Side-chain replacements in a nanobody against an AraC family regulator

The target was an AraC family transcriptional regulator from Alkalimarinus: MALDLTFVATKIQLVWREKPETVCCSLSQMAAELKMSRRTLQRKLKEENTCYLSLQDSARLDLTICFLAAGKSVEEISDALGFADRRCFTRAFKRWTGNSPRAYIKQL

The starting nanobody, numbered sequentially along its chain, was: QVQLQESGGGLVQAGGSLRLSCAVSGIRVSLEPMYWYRQAPGKQRELVAIILILEGTLYADSAKGRFTISRDNTKNTVYLQMDNLKPEDTAVYYCNAIIDGRDYWGQGTQVTVSS

Backbone model:
Amino acid sequence: MALDLTFVATKIQLVWREKPETVCCSLSQMAAELKMSRRTLQRKLKEENTCYLSLQDSARLDLTICFLAAGKSVEEISDALGFADRRCFTRAFKRWTGNSPRAYIKQL
Amino acid sequence: QVQLQESGGGLVQAGGSLRLSCAVSGIRVSLEPMYWYRQAPGKQRELVAIILILEGTLYADSAKGRFTISRDNTKNTVYLQMDNLKPEDTAVYYCNAIIDGRDYWGQGTQVTVSS
């Protein structure tokens, strides 16, 4: 992939690629990581036609798919992505994909 | 508006290759997981490949070792390189994105593999 470091969305993705456990960090925490204010980061993401929560949900889906393919349990994934419990995770996953995690992984 | 348009399908002999393209507008392919599906006549649509935003790729068992999903962020396009094609690969191929729980599909491109 050709990386365009002029986009802050790309910079955020690089942080999550290097440290997947940080996918649950707040917009303010990410802004600090990128050495800019929360307002500046939010504005730049808007200019790039996205927002932090949407990018974060897409990355959580991304990591979930990888974890499911690696055979991790729903509970392990829920904990890793910062959900309160399995039900919260399962509802989010169904909202993102239209399918339960079990139904989704059967396609793989 | 999110739009996806597939191209590159056609008739090819078994053992041949094709590269499918999915031109995308309304979103950036670097910011969303992108999918290829296929549907053969009389069969349910099945997943073929996924390209993830963190550069991971996943393949259905039927595609592993023969198909390669990729993207070009400059052209905002997703590709499916299909090698060593078999008659059982005959299907309409669709690219897909899921954004905020909503599916977006292209019109599909027909791939026909003759023996």

All structures and binding outcomes described here were predicted by computation, and none was measured in an experiment.

1. The binder replacements R28->W in CDR1 and L52->T in CDR2 lowered predicted affinity. R28 had rested against target F7, and L52 against target D62 and I65. The variant could not be placed reliably, so its contacts were unknown, though a short, polar threonine may have covered that helix poorly. The starting nanobody remained the working design.

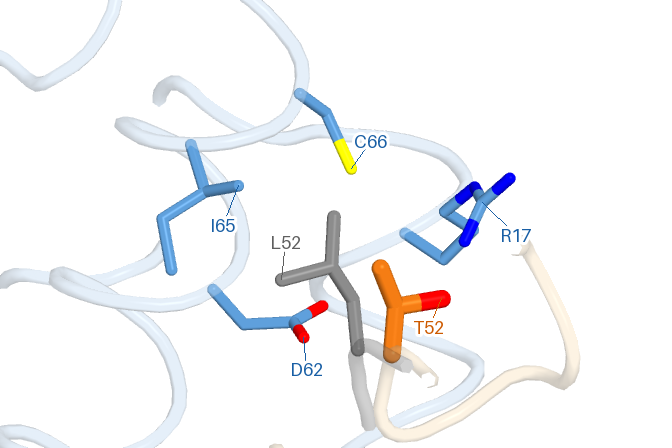
L52->T beside target D62, I65 and C66, with the old side chain gray, the new one orange and target residues blue. Only one of the repeated predictions is pictured each time, with dashes for its possible hydrogen bonds; the text follows the consensus of the predictions, so the two can differ.

2. With G101->I alone, in CDR3, computed binding went down. The glycine had grazed target R95 and W96, and no dependable pose emerged with isoleucine. A branched side chain may have crowded this spot or restricted the loop's backbone. Glycine stayed.

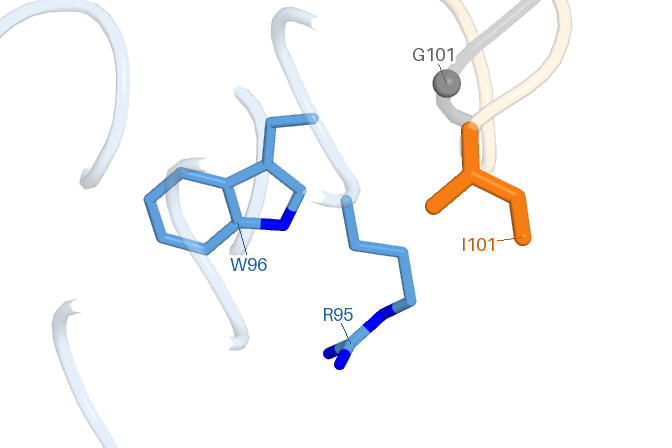
G101->I near target R95 and W96.

3. Combining E32->H in CDR1 with E55->G and L58->I in CDR2 was expected to hurt, and the set was dropped. E32 had hydrogen-bonded to target S58, E55 had brushed target R17, and L58 had lain against target A69. Without a trustworthy new pose, the loss could not be traced to any one replacement.

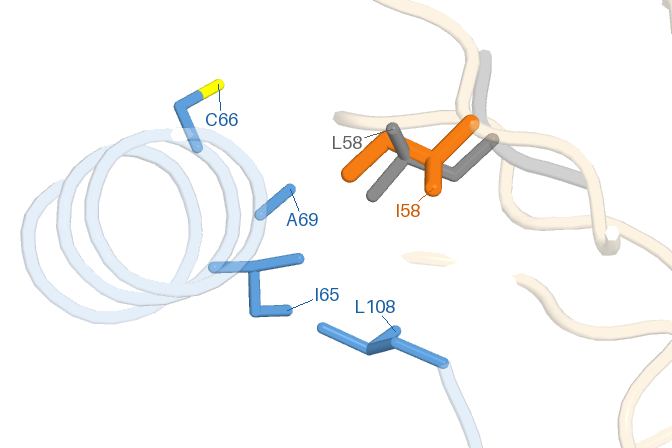
L58->I among target I65, C66, A69 and L108.

4. A variant carrying P33->I in CDR1, T57->S in CDR2 and D103->H in CDR3 was predicted to bind better and became the working design. Where proline had scarcely reached target L61 and D62, isoleucine packed against both. H103 formed a hydrogen bond to the backbone of target T97, whereas the aspartate had lacked a steady partner. Position 57 made no lasting contact either way, and binder I53 gained packing with target Q13. The added nonpolar coverage and the hydrogen bond were both plausible contributors.

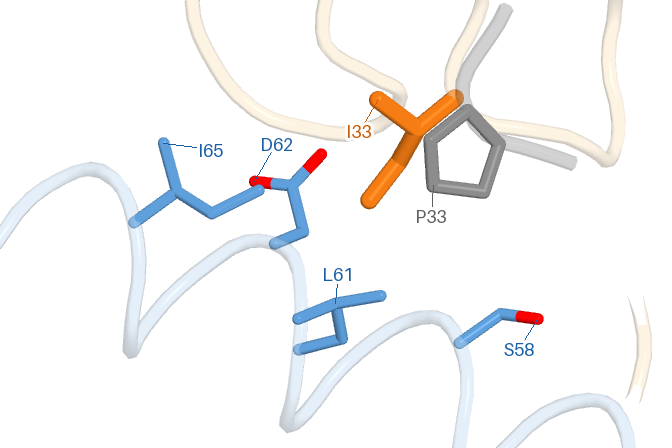
P33->I beside target S58, L61, D62 and I65.

5. Predicted binding was weaker after S30->I in CDR1 plus L52->V and L54->F in CDR2, so none was kept. Position 30 remained marginal, while the shorter V52 traded target D62 and I65 for C66. F54 picked up packing with target R17 and A59 but lost target W16 and a backbone hydrogen bond to target D62. Resizing both leucines may have disturbed the loop's fit around that aspartate.

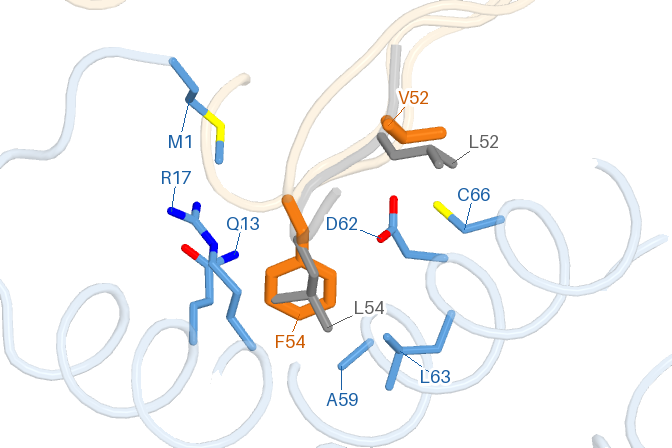
L54->F and L52->V with target Q13, R17, A59, D62, L63 and C66.

6. The single CDR1 replacement L31->V raised predicted affinity and was carried forward. Leucine had leaned on target A9, whereas valine settled against target L55. Nearby, the backbone of binder S30 gained a hydrogen bond to target Q13, and binder I53 exchanged packing with target Q13 for A59. The smaller side chain probably let both loops seat more comfortably.

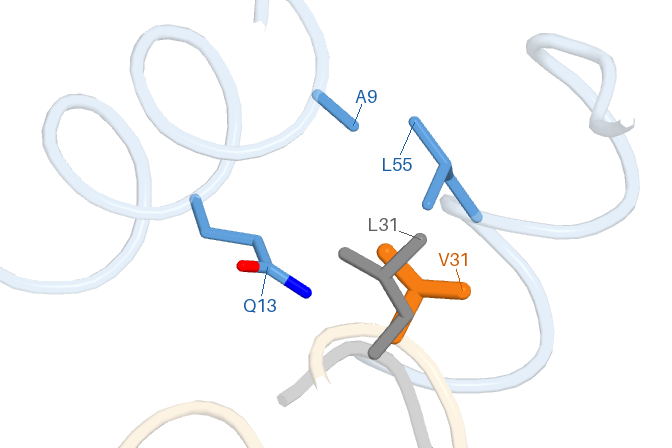
L31->V near target A9, Q13 and L55.

7. Pairing L52->I in CDR2 with D100->L in CDR3 sent computed binding sharply down, and the working design stood. L52 had covered target D62 and I65, while D100 had only skimmed target R95 and W96. The variant's placement was uncertain, so contacts offered no explanation, although isoleucine branches closer to the backbone than leucine and need not fit the same space.

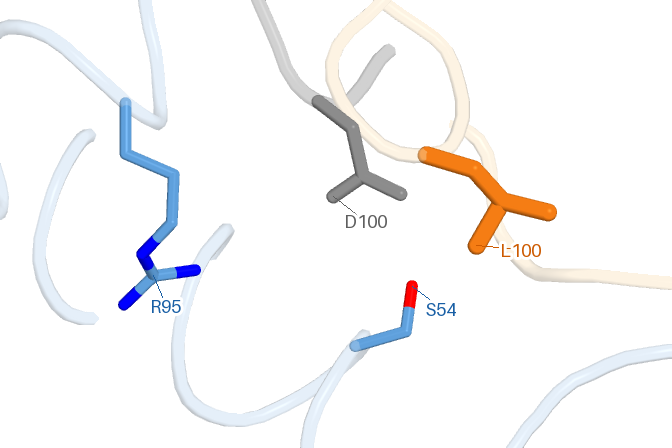
D100->L near target S54 and R95, with the variant laid onto the earlier design's pose.

8. Together, I50->D in CDR2 and D100->P in CDR3 were expected to hurt greatly and were discarded. Both original contacts had been light, I50 with target Y104 and L108, and D100 with target R95 and W96. No reliable complex was obtained. A charge beside nonpolar residues, or proline's constraint on the loop, could have been responsible.

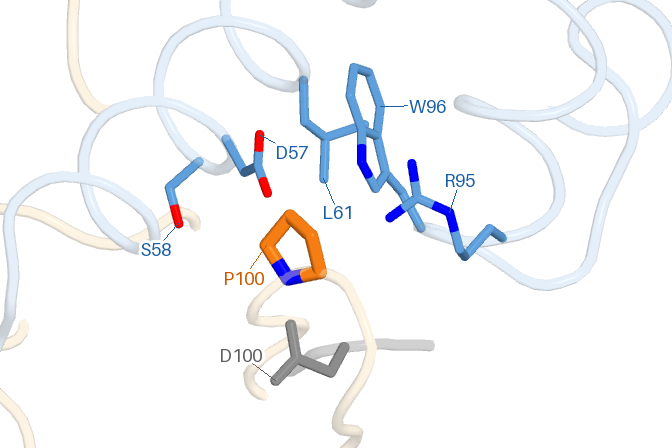
D100->P with target D57, S58, L61, R95 and W96.

9. When L58->I in CDR2 was tried alone, predicted affinity rose, and it joined the working design. Leucine had packed against target A69, while isoleucine only brushed target I65 and A69, so the contacts did not explain the gain. This replacement had also been part of step 3, a reminder that a losing combination need not condemn each member.

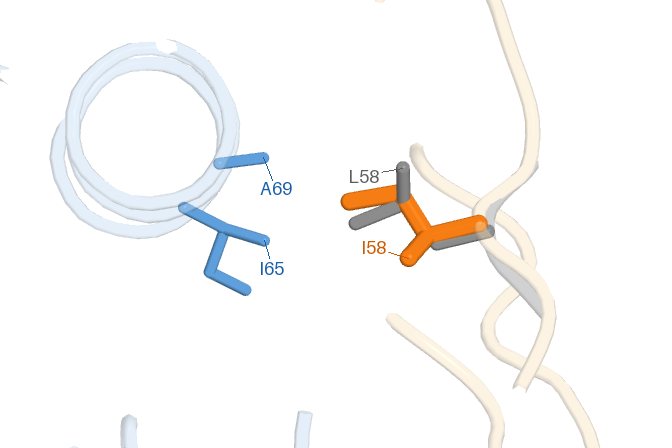
L58->I beside target I65 and A69.

10. The variant with I53->L in CDR2 and G101->R in CDR3 was predicted to bind far worse and was set aside. L53 kept the isoleucine's contacts and added target Q13 and R17. By now G101 made backbone-to-backbone hydrogen bonds with target R95 and W96. Arginine gave these up for a salt bridge to target D57, while bringing its positive charge close to target R95. Binder L54 and D100 gained contacts, but binder Y35 and Y37 lost their hydrogen bonds to target Y104 and Q107. The new interactions apparently could not repay those losses.

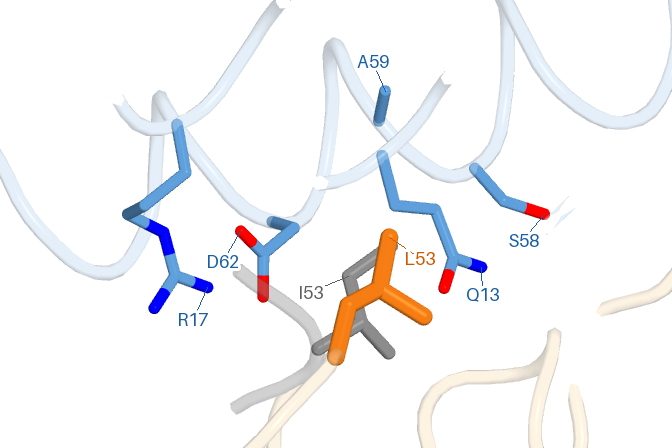
I53->L among target Q13, R17, S58, A59 and D62.

11. Predicted affinity fell steeply with I33->S, I53->Y and G101->Q, one in each CDR, and none was retained. S33 hydrogen-bonded to target D62 in place of packing across target L61, D62 and I65. The larger Y53 reached target Q13, W16 and the backbone of A9. Q101 lay against target R95 without glycine's backbone bonds, and binder Y35 and Y37 again lost their hydrogen bonds. As in step 10, enlarging positions 53 and 101 may have shifted the whole binder.

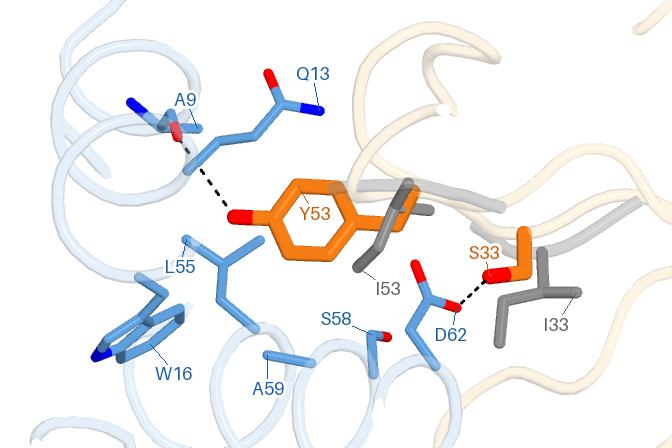
I53->Y and I33->S with target A9, Q13, W16, S58, A59 and D62.

12. The neighboring CDR2 replacements L52->I and I53->V made predicted binding much weaker and were rejected. The original pair had spanned target S58, A59, D62 and I65, with the I53 backbone bonded to that aspartate. The variant found no convincing pose. Since both residues stayed hydrophobic, the result suggested that exact shape mattered here.

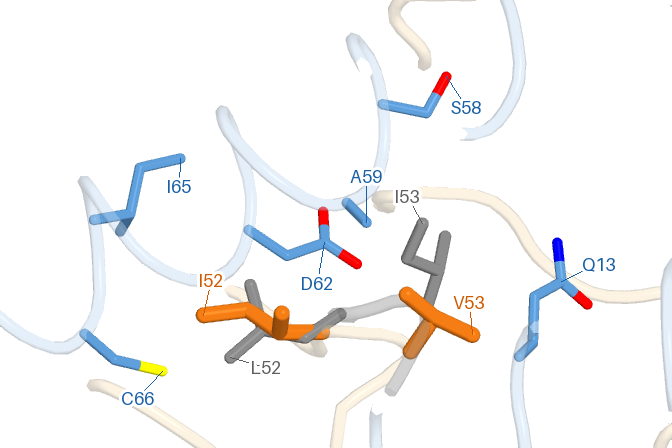
I53->V and L52->I beside target S58, A59, D62 and I65.

13. On its own, Y35->H in CDR1 caused a large drop in computed binding, so tyrosine stayed. Histidine preserved the hydrogen bond to target Y104 but not the packing against it, and binder I53 moved its packing from target D62 to Q13. The larger ring evidently offered something a hydrogen bond alone could not replace.

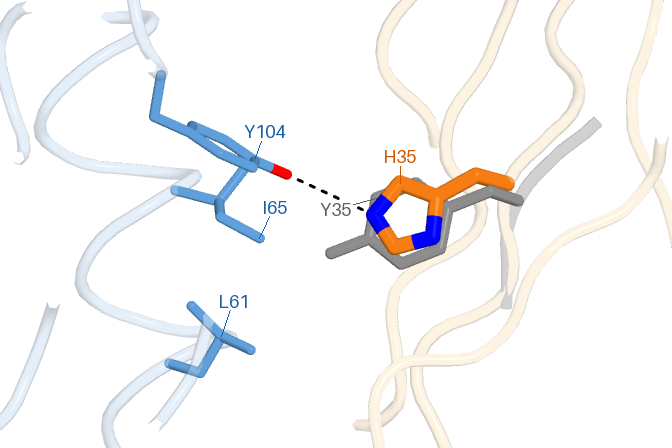
Y35->H near target L61, I65 and Y104.

14. R28->K and E32->L in CDR1, together with I53->Y in CDR2, were expected to hurt badly, leaving the working design unchanged. Position 28 swapped a faint contact with target E48 for one with F7, and position 32 lost its light touch on target S54 and S58. Y53 added target Q13, W16 and L55 and kept its backbone bond to target D62, but no longer packed there. Tyrosine may have been too bulky, though its effect was not isolated.

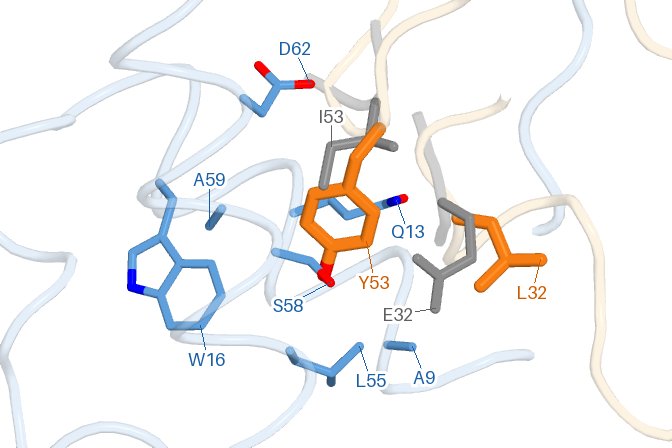
I53->Y and E32->L with target Q13, W16, L55, S58, A59 and D62.

15. Computed binding went up with E55->G in CDR2 and I98->V in CDR3, and both were adopted. Glycine surrendered the glutamate's packing and salt bridge with target R17, while valine still rested on target T97. The backbone of binder I53 gained a hydrogen bond to target Q13. Exposed salt bridges often contribute little, and glycine may have let CDR2 relax, but neither replacement could be credited separately.

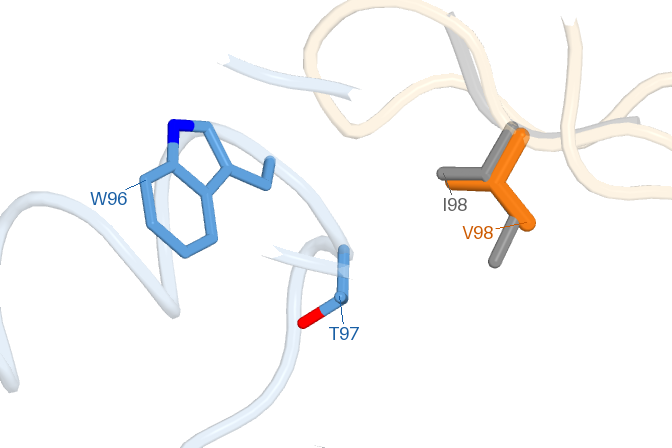
I98->V beside target W96 and T97.

16. The reversal G55->E in CDR2, combined with D100->Y in CDR3, was predicted to bind far worse and was not kept. The glutamate merely grazed target R17, without recovering its salt bridge. Y100 removed a negative charge from beside target D57 and packed against target L53, S54 and D57. Binder R28, V31 and I53 also gained contacts. However, binder S30 lost its bond to target Q13, and binder I33 and Y35 lost packing with target I65 and Y104, respectively. Those losses may have outweighed the local relief.

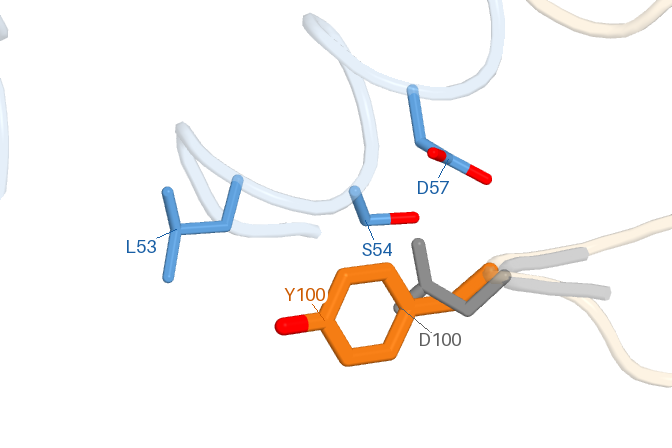
D100->Y near target L53, S54 and D57, with the old binder laid onto the new pose.

The best design was the one from step 15, carrying L31->V, P33->I, E55->G, T57->S, L58->I, I98->V and D103->H. It was predicted to bind far better than the start, with a confidently modelled interface.

Its sequence was: QVQLQESGGGLVQAGGSLRLSCAVSGIRVSVEIMYWYRQAPGKQRELVAIILILGGSIYADSAKGRFTISRDNTKNTVYLQMDNLKPEDTAVYYCNAVIDGRHYWGQGTQVTVSS

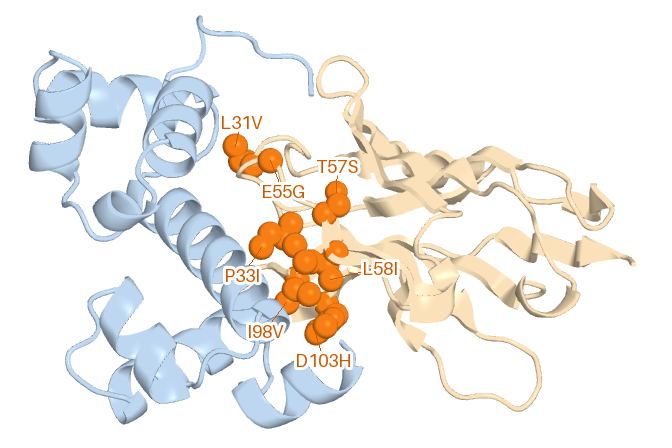
The whole final complex, with the target pale blue, the binder pale orange and side chains that differ from the start as orange spheres.

The predictions favored a binder that covered the target helix around D62 with medium-sized aliphatic side chains: I33, L52, I53 and L54. Backbone hydrogen bonds from binder S30 and I53 held target Q13, and those from I53 and L54 held target D62. Valine was preferred to leucine at binder position 31, against target L55, and isoleucine to leucine at position 58. Binder Y35 supplied both a ring and a hydrogen bond to target Y104, while framework Y37 and L47 met target Q107. In CDR3, the favored design used V98, G101 and H103 to engage target R95 through T97, largely along its backbone.

The predictions argued against histidine at binder position 35 and a bulky side chain at 101. Every variant that altered binder L52, I53, L54 or D100 also fared worse, though always alongside other replacements. Extra contacts were a poor trade whenever they came with the loss of packing between binder Y35 and target Y104.